The target is a Gfo/Idh/MocA-like oxidoreductase C-terminal domain-containing protein from Pleosporomycetidae.

Target sequence: MHHQLSVLVEGPGLTPTARSHWSFLLSTPPHHLGLLLNVVVLDHATLTYGFEARSGHPVTTTSSEGRVVIADIPANRYREVVEVVSREAAPRDGVDRCQDWILSALISLEAEELVPAGTAALVSEMVGETAASVAARPGERWIPSGPG

Starting minibinder sequence: SMTTLEQLQEVLERLEQRFANFQSAMQEFREEAENGGDPEQVARNQQQYVAYFNKQVRRDRLELLRLRRQWKEENGEDFVDEYLPQ

Co-folded model of the target and the binder:
Amino acid sequence: MHHQLSVLVEGPGLTPTARSHWSFLLSTPPHHLGLLLNVVVLDHATLTYGFEARSGHPVTTTSSEGRVVIADIPANRYREVVEVVSREAAPRDGVDRCQDWILSALISLEAEELVPAGTAALVSEMVGETAASVAARPGERWIPSGPG
Amino acid sequence: SMTTLEQLQEVLERLEQRFANFQSAMQEFREEAENGGDPEQVARNQQQYVAYFNKQVRRDRLELLRLRRQWKEENGEDFVDEYLPQ
């Protein structure tokens, strides 16, 4: 049994002040529900985030733009992926946001060889980009949510 | 021109120095607060330092991943810290 790690992209991200929200989705195709690994804003004034893991999250949803497939995860590495992501410090420095946290977690995952070499470099090029720009990148990683 | 090993050494040394500087800076902020510094100003200065530190460490960690990949392409094996001179 293999799982799929993806970055779920919510919102079109058209301006630097209104970037898309990114979260991790661990799915087990063809199952309809997966595990969401996410950071949420706890305090808007300080831009302090907290980590949450939410089981039973829909893999396909009309509320998102789509998702970027990152890696196949073997069943015997699934728990380690969750542990690495959950240990990555949620943003609390007043500057970092969810996309920065996703990148930092992918750096940690790549360092542990849980995602392919080059993953963090690829994702680093997507930070701050619109959802349309992320979707248009070569490599056929994008899975749109809506008609398209 | 710098070899991949020399670049790896430079990045690892820079990261080590950043963490040492971070610990020193956190101690200095703590002492300023204890010695009558304005608590709100100390907290703002500390937050600014932490944000800078996080950004620089993330950039260096990305570079380290790139260099480890380059090492593997050049040498056919994974990089290990034991390859660095003492």
């Amino acid at each position: 049994m293999h799982h799929q790690l993806s970055v779920l992209v919510e919102g079109p991200g058209l301006t630097p002040t209104a970037r898309s929200h990114w979260s991790f989705l661990l799915s087990t195709p063809p199952h309809h529900l997966g595990l969401l690994l996410n950071v949420v804003v706890l305090d808007h004034a300080t831009l302090t985030y907290g980590f949450e893991a939410r089981s039973g999250h829909p893999v396909t949803t009309t509320s998102s733009e789509g998702r970027v497939v990152i890696a196949d995860i073997p069943a015997n590495r699934y728990r380690e992926v969750v542990e690495v992501v959950s240990r990555e410090a949620a943003p609390r420095d007043g500057v970092d946001r969810c996309q920065d946290w996703i990148l930092s977690a992918l750096i940690s995952l790549e360092a542990e060889e849980l995602v392919p070499a080059g993953t963090a470099a690829l994702v680093s090029e997507m930070v701050g980009e619109t959802a349309a720009s992320v979707a248009a990148r070569p490599g056929e990683r994008w899975i749109p949510s809506g008609p398209g | 021109s710098m070899t991949t090993l020399e670049q790896l050494q430079e990045v690892l040394e820079r990261l080590e120095q950043r963490f040492a500087n971070f610990q020193s800076a956190m101690q200095e902020f703590r002492e300023e607060a204890e010695n009558g510094g304005d608590p709100e100003q100390v907290a703002r200065n500390q937050q600014q330092y932490v944000a800078y530190f996080n950004k620089q460490v993330r950039r260096d960690r990305l570079e380290l991943l790139r260099l480890r990949r380059q090492w593997k392409e050049e040498n056919g094996e994974d990089f290990v810290d034991e390859y660095l001179p003492q």

All structures and outcomes described here are computed, not measured, and real binding may differ.

The first design combines Asn54Thr, Arg58Tyr and Leu62Ala in the binder's second helix. Originally, Asn54 hydrogen-bonds to target Asp93, Arg58 forms a salt bridge with target Asp96 and a hydrogen bond with Ser104, and Leu62 rests against target Ile107 and Ala120. Carrying these substitutions, the modelled complex appears far less stable than the starting one. No reliable binding position emerges, possibly because polar and hydrophobic contacts are disrupted together.

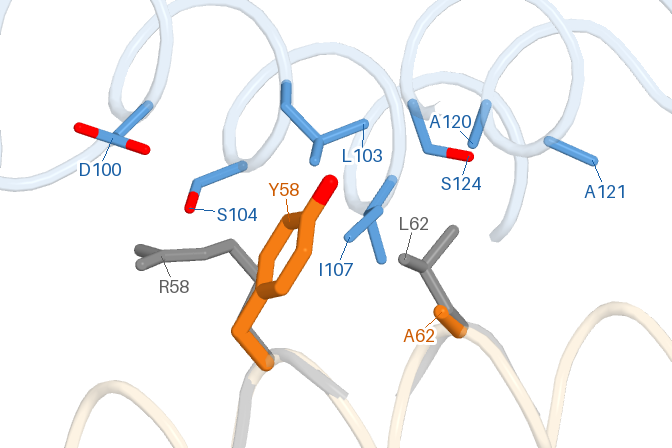
Arg58Tyr and Leu62Ala are overlaid on the starting pose near target Ser104, Ile107 and Ala120, with old side chains gray, new ones orange and target residues blue. Here and below, any dashes link polar atoms that lie close in one sampled model; the text goes by what most predictions agree on, which may be fewer bonds.

Val50Met and Gln56Asn alter the same helix, where Val50 grazes target Asp93 and Gln56 makes no lasting contact. The pair is predicted to enhance affinity and is carried forward. Met50 lies against target Arg92, and binder Gln47 gains hydrogen bonds to the backbone of target Thr46 and Arg92. Methionine's longer reach plausibly helps, although neither substitution is tested alone.

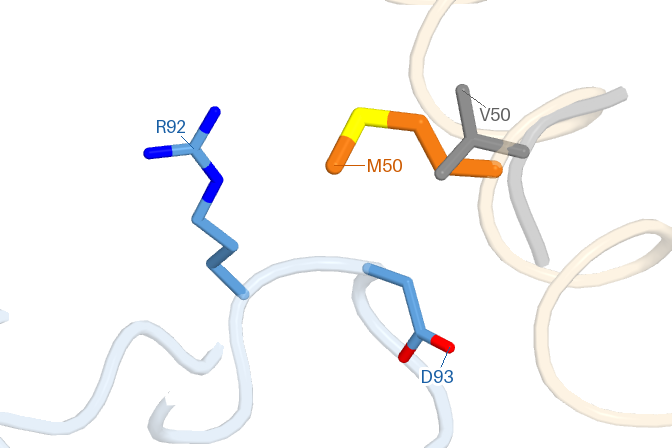
Val50Met is shown with target Arg92 and Asp93.

Gln47Ser shortens that backbone-binding glutamine, while Leu65Arg replaces a leucine lying against target Ile107, Glu110 and Ala111. The result is predicted to be a much poorer binder than the best design so far. The binder docks differently, with Ser47 disengaged and Arg65 paired with target Asp100 but close to the target's like-charged Arg19. Serine is probably too short, and arginine ill suited to the largely nonpolar site.

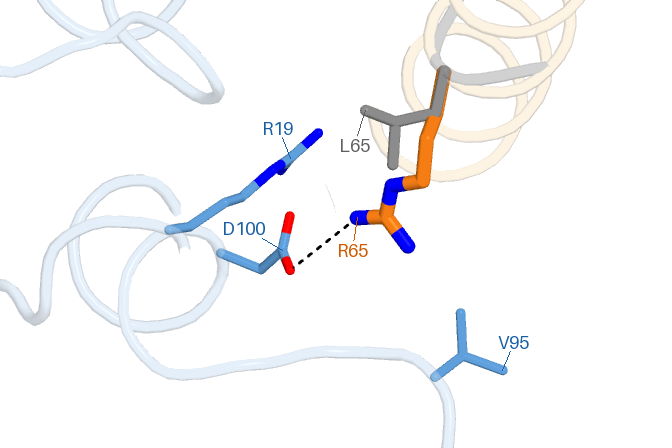
Leu65Arg is shown near target Arg19, Val95 and Asp100, with the earlier binder overlaid on the variant's pose.

The next design carries Ala51Glu, Arg68Lys and Arg69Glu. Ala51 sits against target Asp93 and Val95, Arg68 brushes target Ala111 and Glu113, and Arg69 forms a salt bridge with target Glu110. Introduced into the best design so far, these substitutions produce a large loss in predicted binding. The binder cannot be placed reliably, perhaps because both new glutamates would face acidic target residues.

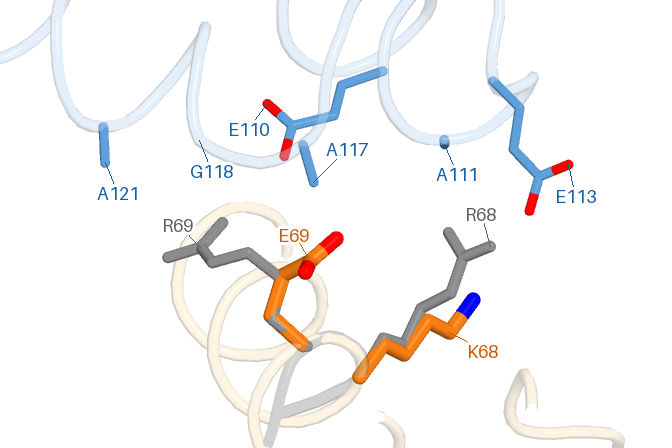
Arg69Glu and Arg68Lys are overlaid on the earlier pose near target Glu110, Ala111 and Glu113.

Ala43Leu changes a second-helix residue with no lasting contact, and Asp78Ser removes a loop charge close to the like-charged target Glu113. Computed affinity decreases sharply relative to the best design so far. The binder shifts: Ser78 hydrogen-bonds to target Glu112, binder phenylalanines meet target Asp93 and Val95, and binder Gln47 loses its backbone hydrogen bonds. The contacts do not explain why relieving an apparent repulsion accompanies this shift.

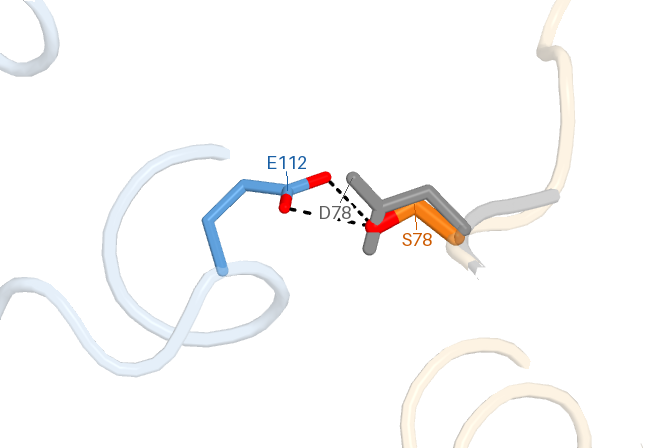
Asp78Ser is shown beside target Glu112, with the earlier binder overlaid on the variant's pose.

Met50Val, Ala51Asn and Arg69Lys change residues that contact target Arg92, Asp93 and Glu110, respectively. With them, the predicted complex appears much less stable than that of the best design so far. The binder adopts another orientation, with Val50 skimming target Ile107, Lys69 skimming target Pro16 and Asn51 disengaged. Disturbing both ends of the binding surface may be what dislodges it.

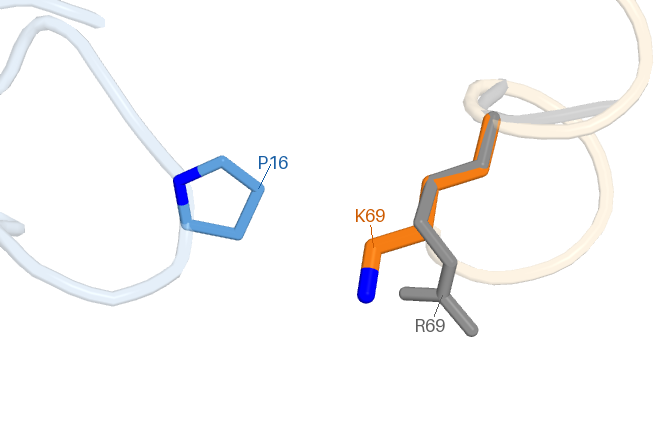
Arg69Lys is shown beside target Pro16, with the earlier binder overlaid on the variant's pose.

Gln47Glu, Arg61Tyr and Leu65Tyr come next. Gln47 bonds to the target backbone, Arg61 pairs with target Glu88 and hydrogen-bonds to target Ser108, and both Arg61 and Leu65 cover target Ile107. The set is predicted to be strongly affinity-reducing. No dependable pose results; the tyrosines may crowd the target helix, and Glu47 may repel target Asp93.

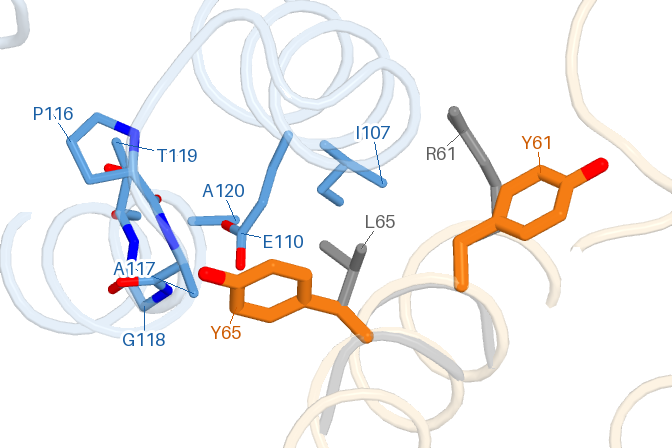
Arg61Tyr and Leu65Tyr are overlaid on the earlier pose near target Ile107, Glu110 and Ala117.

Phe19Glu and Glu32Gln, in the binder's first helix, are combined with Ala43Leu. None of the replaced residues contacts the target steadily. This design is expected to be a better binder than the best so far, and all three substitutions are carried forward. Leu43 lightly touches target Thr46, and binder Met50 now also lies against target Asp93. These small changes do not clearly explain the gain, but they suggest that Leu43 alone does not account for the earlier loss with Asp78Ser.

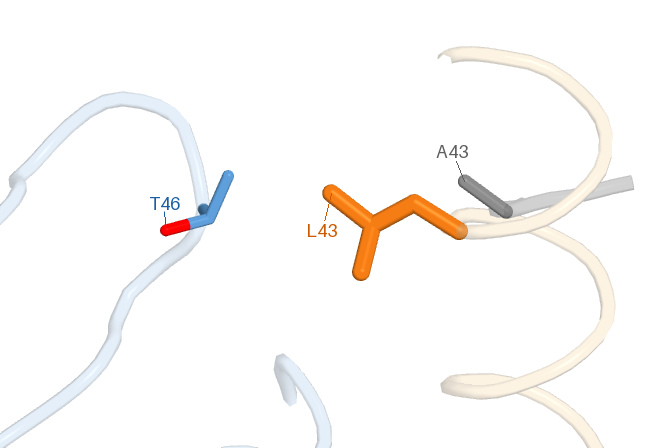
Ala43Leu is shown with target Thr46.

Gln47Leu and Arg58Leu replace the glutamine bonded to the backbone of target Thr46 and Arg92 and the arginine engaging target Asp96, Leu103 and Ser104. Introduced into the best design so far, they produce a large loss in modelled binding. Leu47 still meets target Asp93, while Leu58 only grazes target Ile107. Leucine cannot supply the former polar bonds, and a new salt bridge from binder Lys72 to target Glu113 apparently does not compensate.

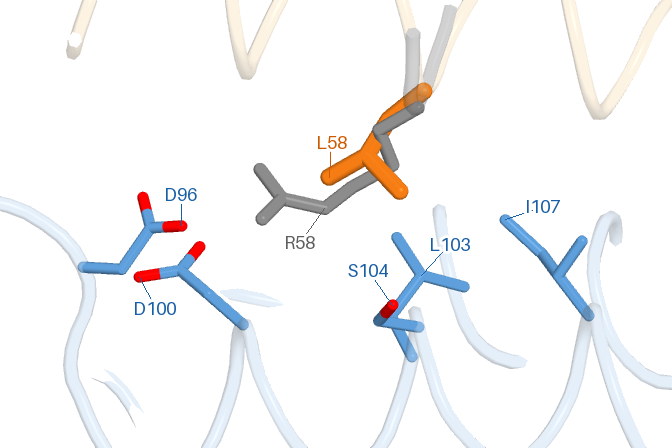
Arg58Leu is shown with target Asp96, Leu103, Ser104 and Ile107.

Ala51Arg, Leu62Lys and Leu65Val alter the alanine against target Asp93 and Val95 and the leucines around target Ile107. Predicted affinity falls far below that of the best design so far. The binder finds no well-defined position. Arginine may be too bulky for the alanine's space, while lysine brings charge to a hydrophobic patch and valine offers less reach.

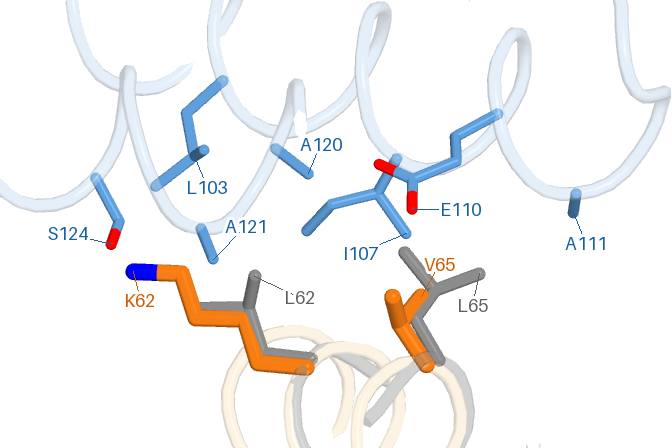
Leu62Lys and Leu65Val are overlaid on the earlier pose near target Ile107, Ala111 and Ala120.

Ala51Arg is then combined with Leu65Pro and Asp78Glu, at positions facing target Val95, Ile107 and Glu113, respectively. Carrying these substitutions, the computed complex appears far less stable than that of the best design so far. Its arrangement is uncertain. Proline probably distorts the binding helix, adding to any crowding from Arg51, and Glu78 retains the negative charge.

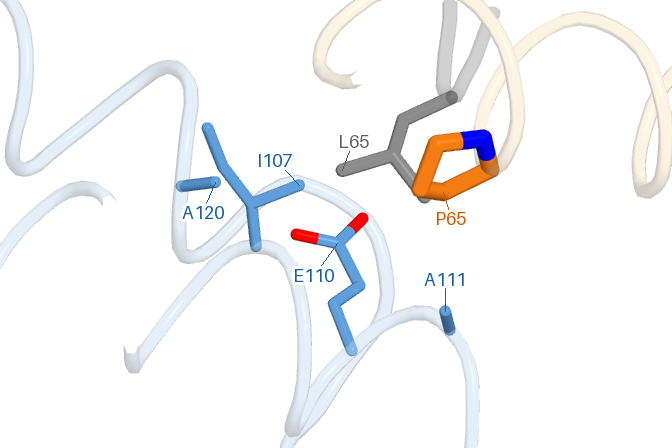
Leu65Pro is shown with target Ile107, Glu110, Ala111 and Ala120.

Another design carries Gln47Arg, Met50Tyr and Arg69His. Gln47 and Met50 engage the target loop at Arg92 and Asp93, while Arg69 contacts target Glu110, Ala117 and Gly118. The combination is predicted to reduce affinity. Tyr50 keeps the loop contacts and adds a hydrogen bond to target Arg92, but Arg47 loses the backbone bonds and His69 retains only target Ala117. Those losses probably outweigh any benefit from tyrosine.

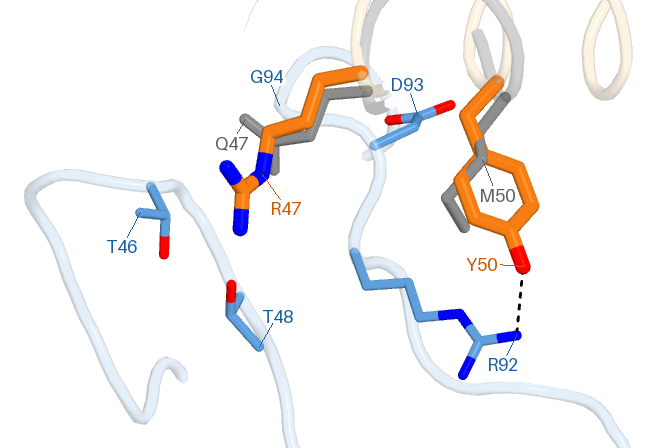
Gln47Arg and Met50Tyr are shown with target Thr46, Arg92 and Asp93.

Gln47Tyr and Leu62Trp put aromatic rings in place of the backbone-binding glutamine and the leucine against target Ile107 and Ala120. The design is expected to bind much more weakly than the best so far. Trp62 keeps those partners and reaches target Ser124, but the binder shifts, Tyr47 only brushes target Arg92, and binder Met50 loses its loop contacts. The larger rings may lever the helix away from the target loop.

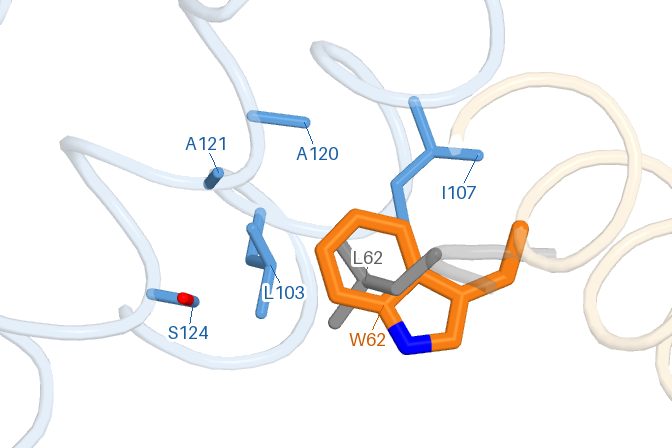
Leu62Trp is shown with target Ile107, Ala120 and Ser124.

Gln27Ala, in the first helix, and Tyr83Asp, in a loop, replace binder residues without lasting target contacts. Introduced into the best design so far, they produce essentially no net change in predicted binding and are not carried forward. Neither new residue engages the target, which likely explains the result, although binder Arg69 loses its contact with target Gly118.

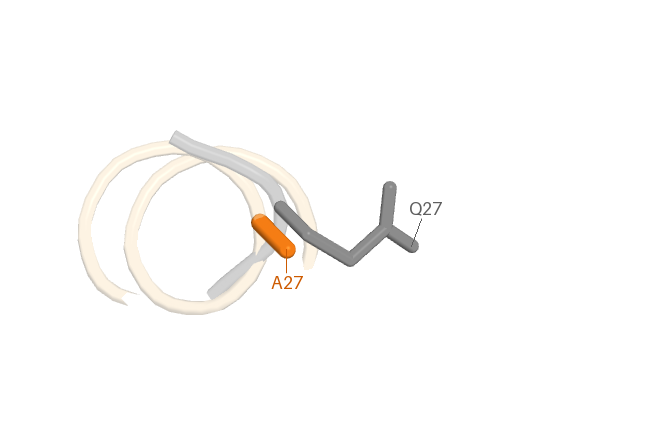
Gln27Ala is shown with no target residue close enough to draw.

Arg58Asn, Arg61Lys and Arg69Leu replace the arginines that bond to target Asp96, Ser108 and Glu110, respectively. Modelled affinity drops steeply relative to the best design so far. No trustworthy pose is obtained. Asparagine and leucine cannot form the salt bridges, and lysine may not reproduce arginine's hydrogen-bonding geometry.

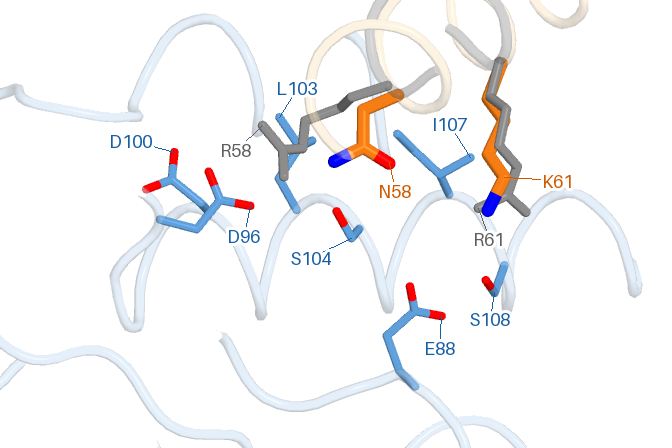
Arg58Asn and Arg61Lys are overlaid on the earlier pose near target Asp96, Ser104 and Ser108.

Gln47Asn, Asn54Ser and Arg58Lys shorten side chains that hydrogen-bond to the target's backbone, Asp93 and Ser104, respectively. With them, the predicted complex appears far less stable than that of the best design so far. Asn47 only skims the target loop, and Ser54 switches to target Asp96. Lys58 keeps the salt bridge but bonds to the backbone of target Asp100 instead of Ser104. Side-chain length thus seems to matter even when polarity and charge are preserved.

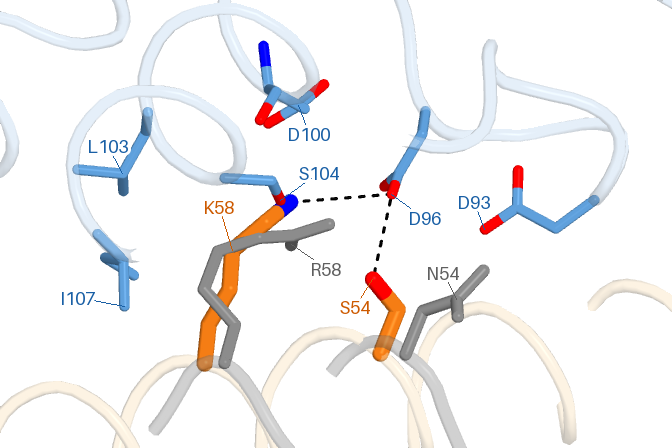
Arg58Lys and Asn54Ser are shown with target Asp93, Asp96, Asp100 and Ser104.

Ala51Gln and Leu62Arg replace the alanine against target Asp93 and Val95 and the leucine against target Ile107 and Ala120. The pair is predicted to be strongly affinity-reducing. The binder has no reliable placement, plausibly because long polar side chains suit neither a tight space nor a hydrophobic patch.

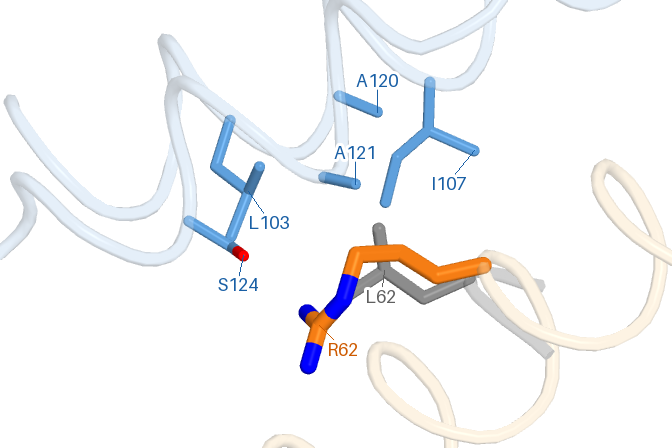
Leu62Arg is shown with target Leu103, Ile107 and Ala120.

The best design overall carries Phe19Glu, Glu32Gln, Ala43Leu, Val50Met and Gln56Asn. It is predicted to bind far better than the starting design, with a confidently modelled interface.

Final sequence: SMTTLEQLQEVLERLEQREANFQSAMQEFREQAENGGDPEQVLRNQQQYMAYFNKNVRRDRLELLRLRRQWKEENGEDFVDEYLPQ

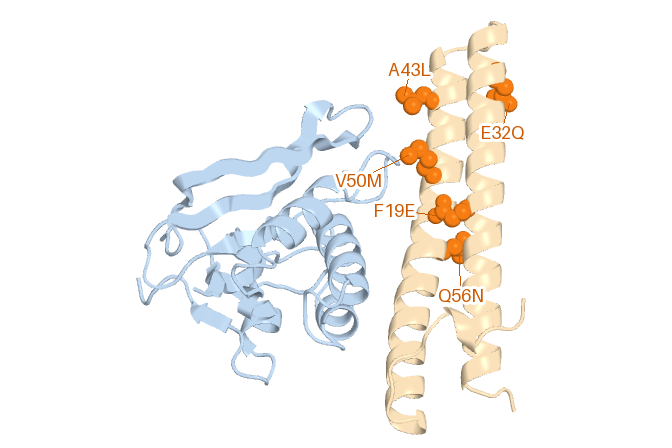
The whole final complex is shown with the target pale blue, the binder pale orange and the substituted side chains as orange spheres.

The predictions favor a binder helix that spans the target's Arg92 to Asp96 loop and the hydrophobic patch around its Ile107. At the loop, they favor binder Gln47 for hydrogen bonds to the target backbone, a long side chain such as Met50, a small Ala51, and Asn54 to bond with target Asp93. On the patch, they favor the medium-sized aliphatic Leu62 and Leu65, with binder Arg58, Arg61 and Arg69 reaching target Asp96, Ser108 and Glu110, respectively. They disfavor enlarging binder position 51, shortening the polar side chains, replacing those arginines, or placing charged, aromatic, smaller or helix-breaking residues at the leucine positions. Because every design changes several residues, these preferences are inferred from combinations rather than established position by position.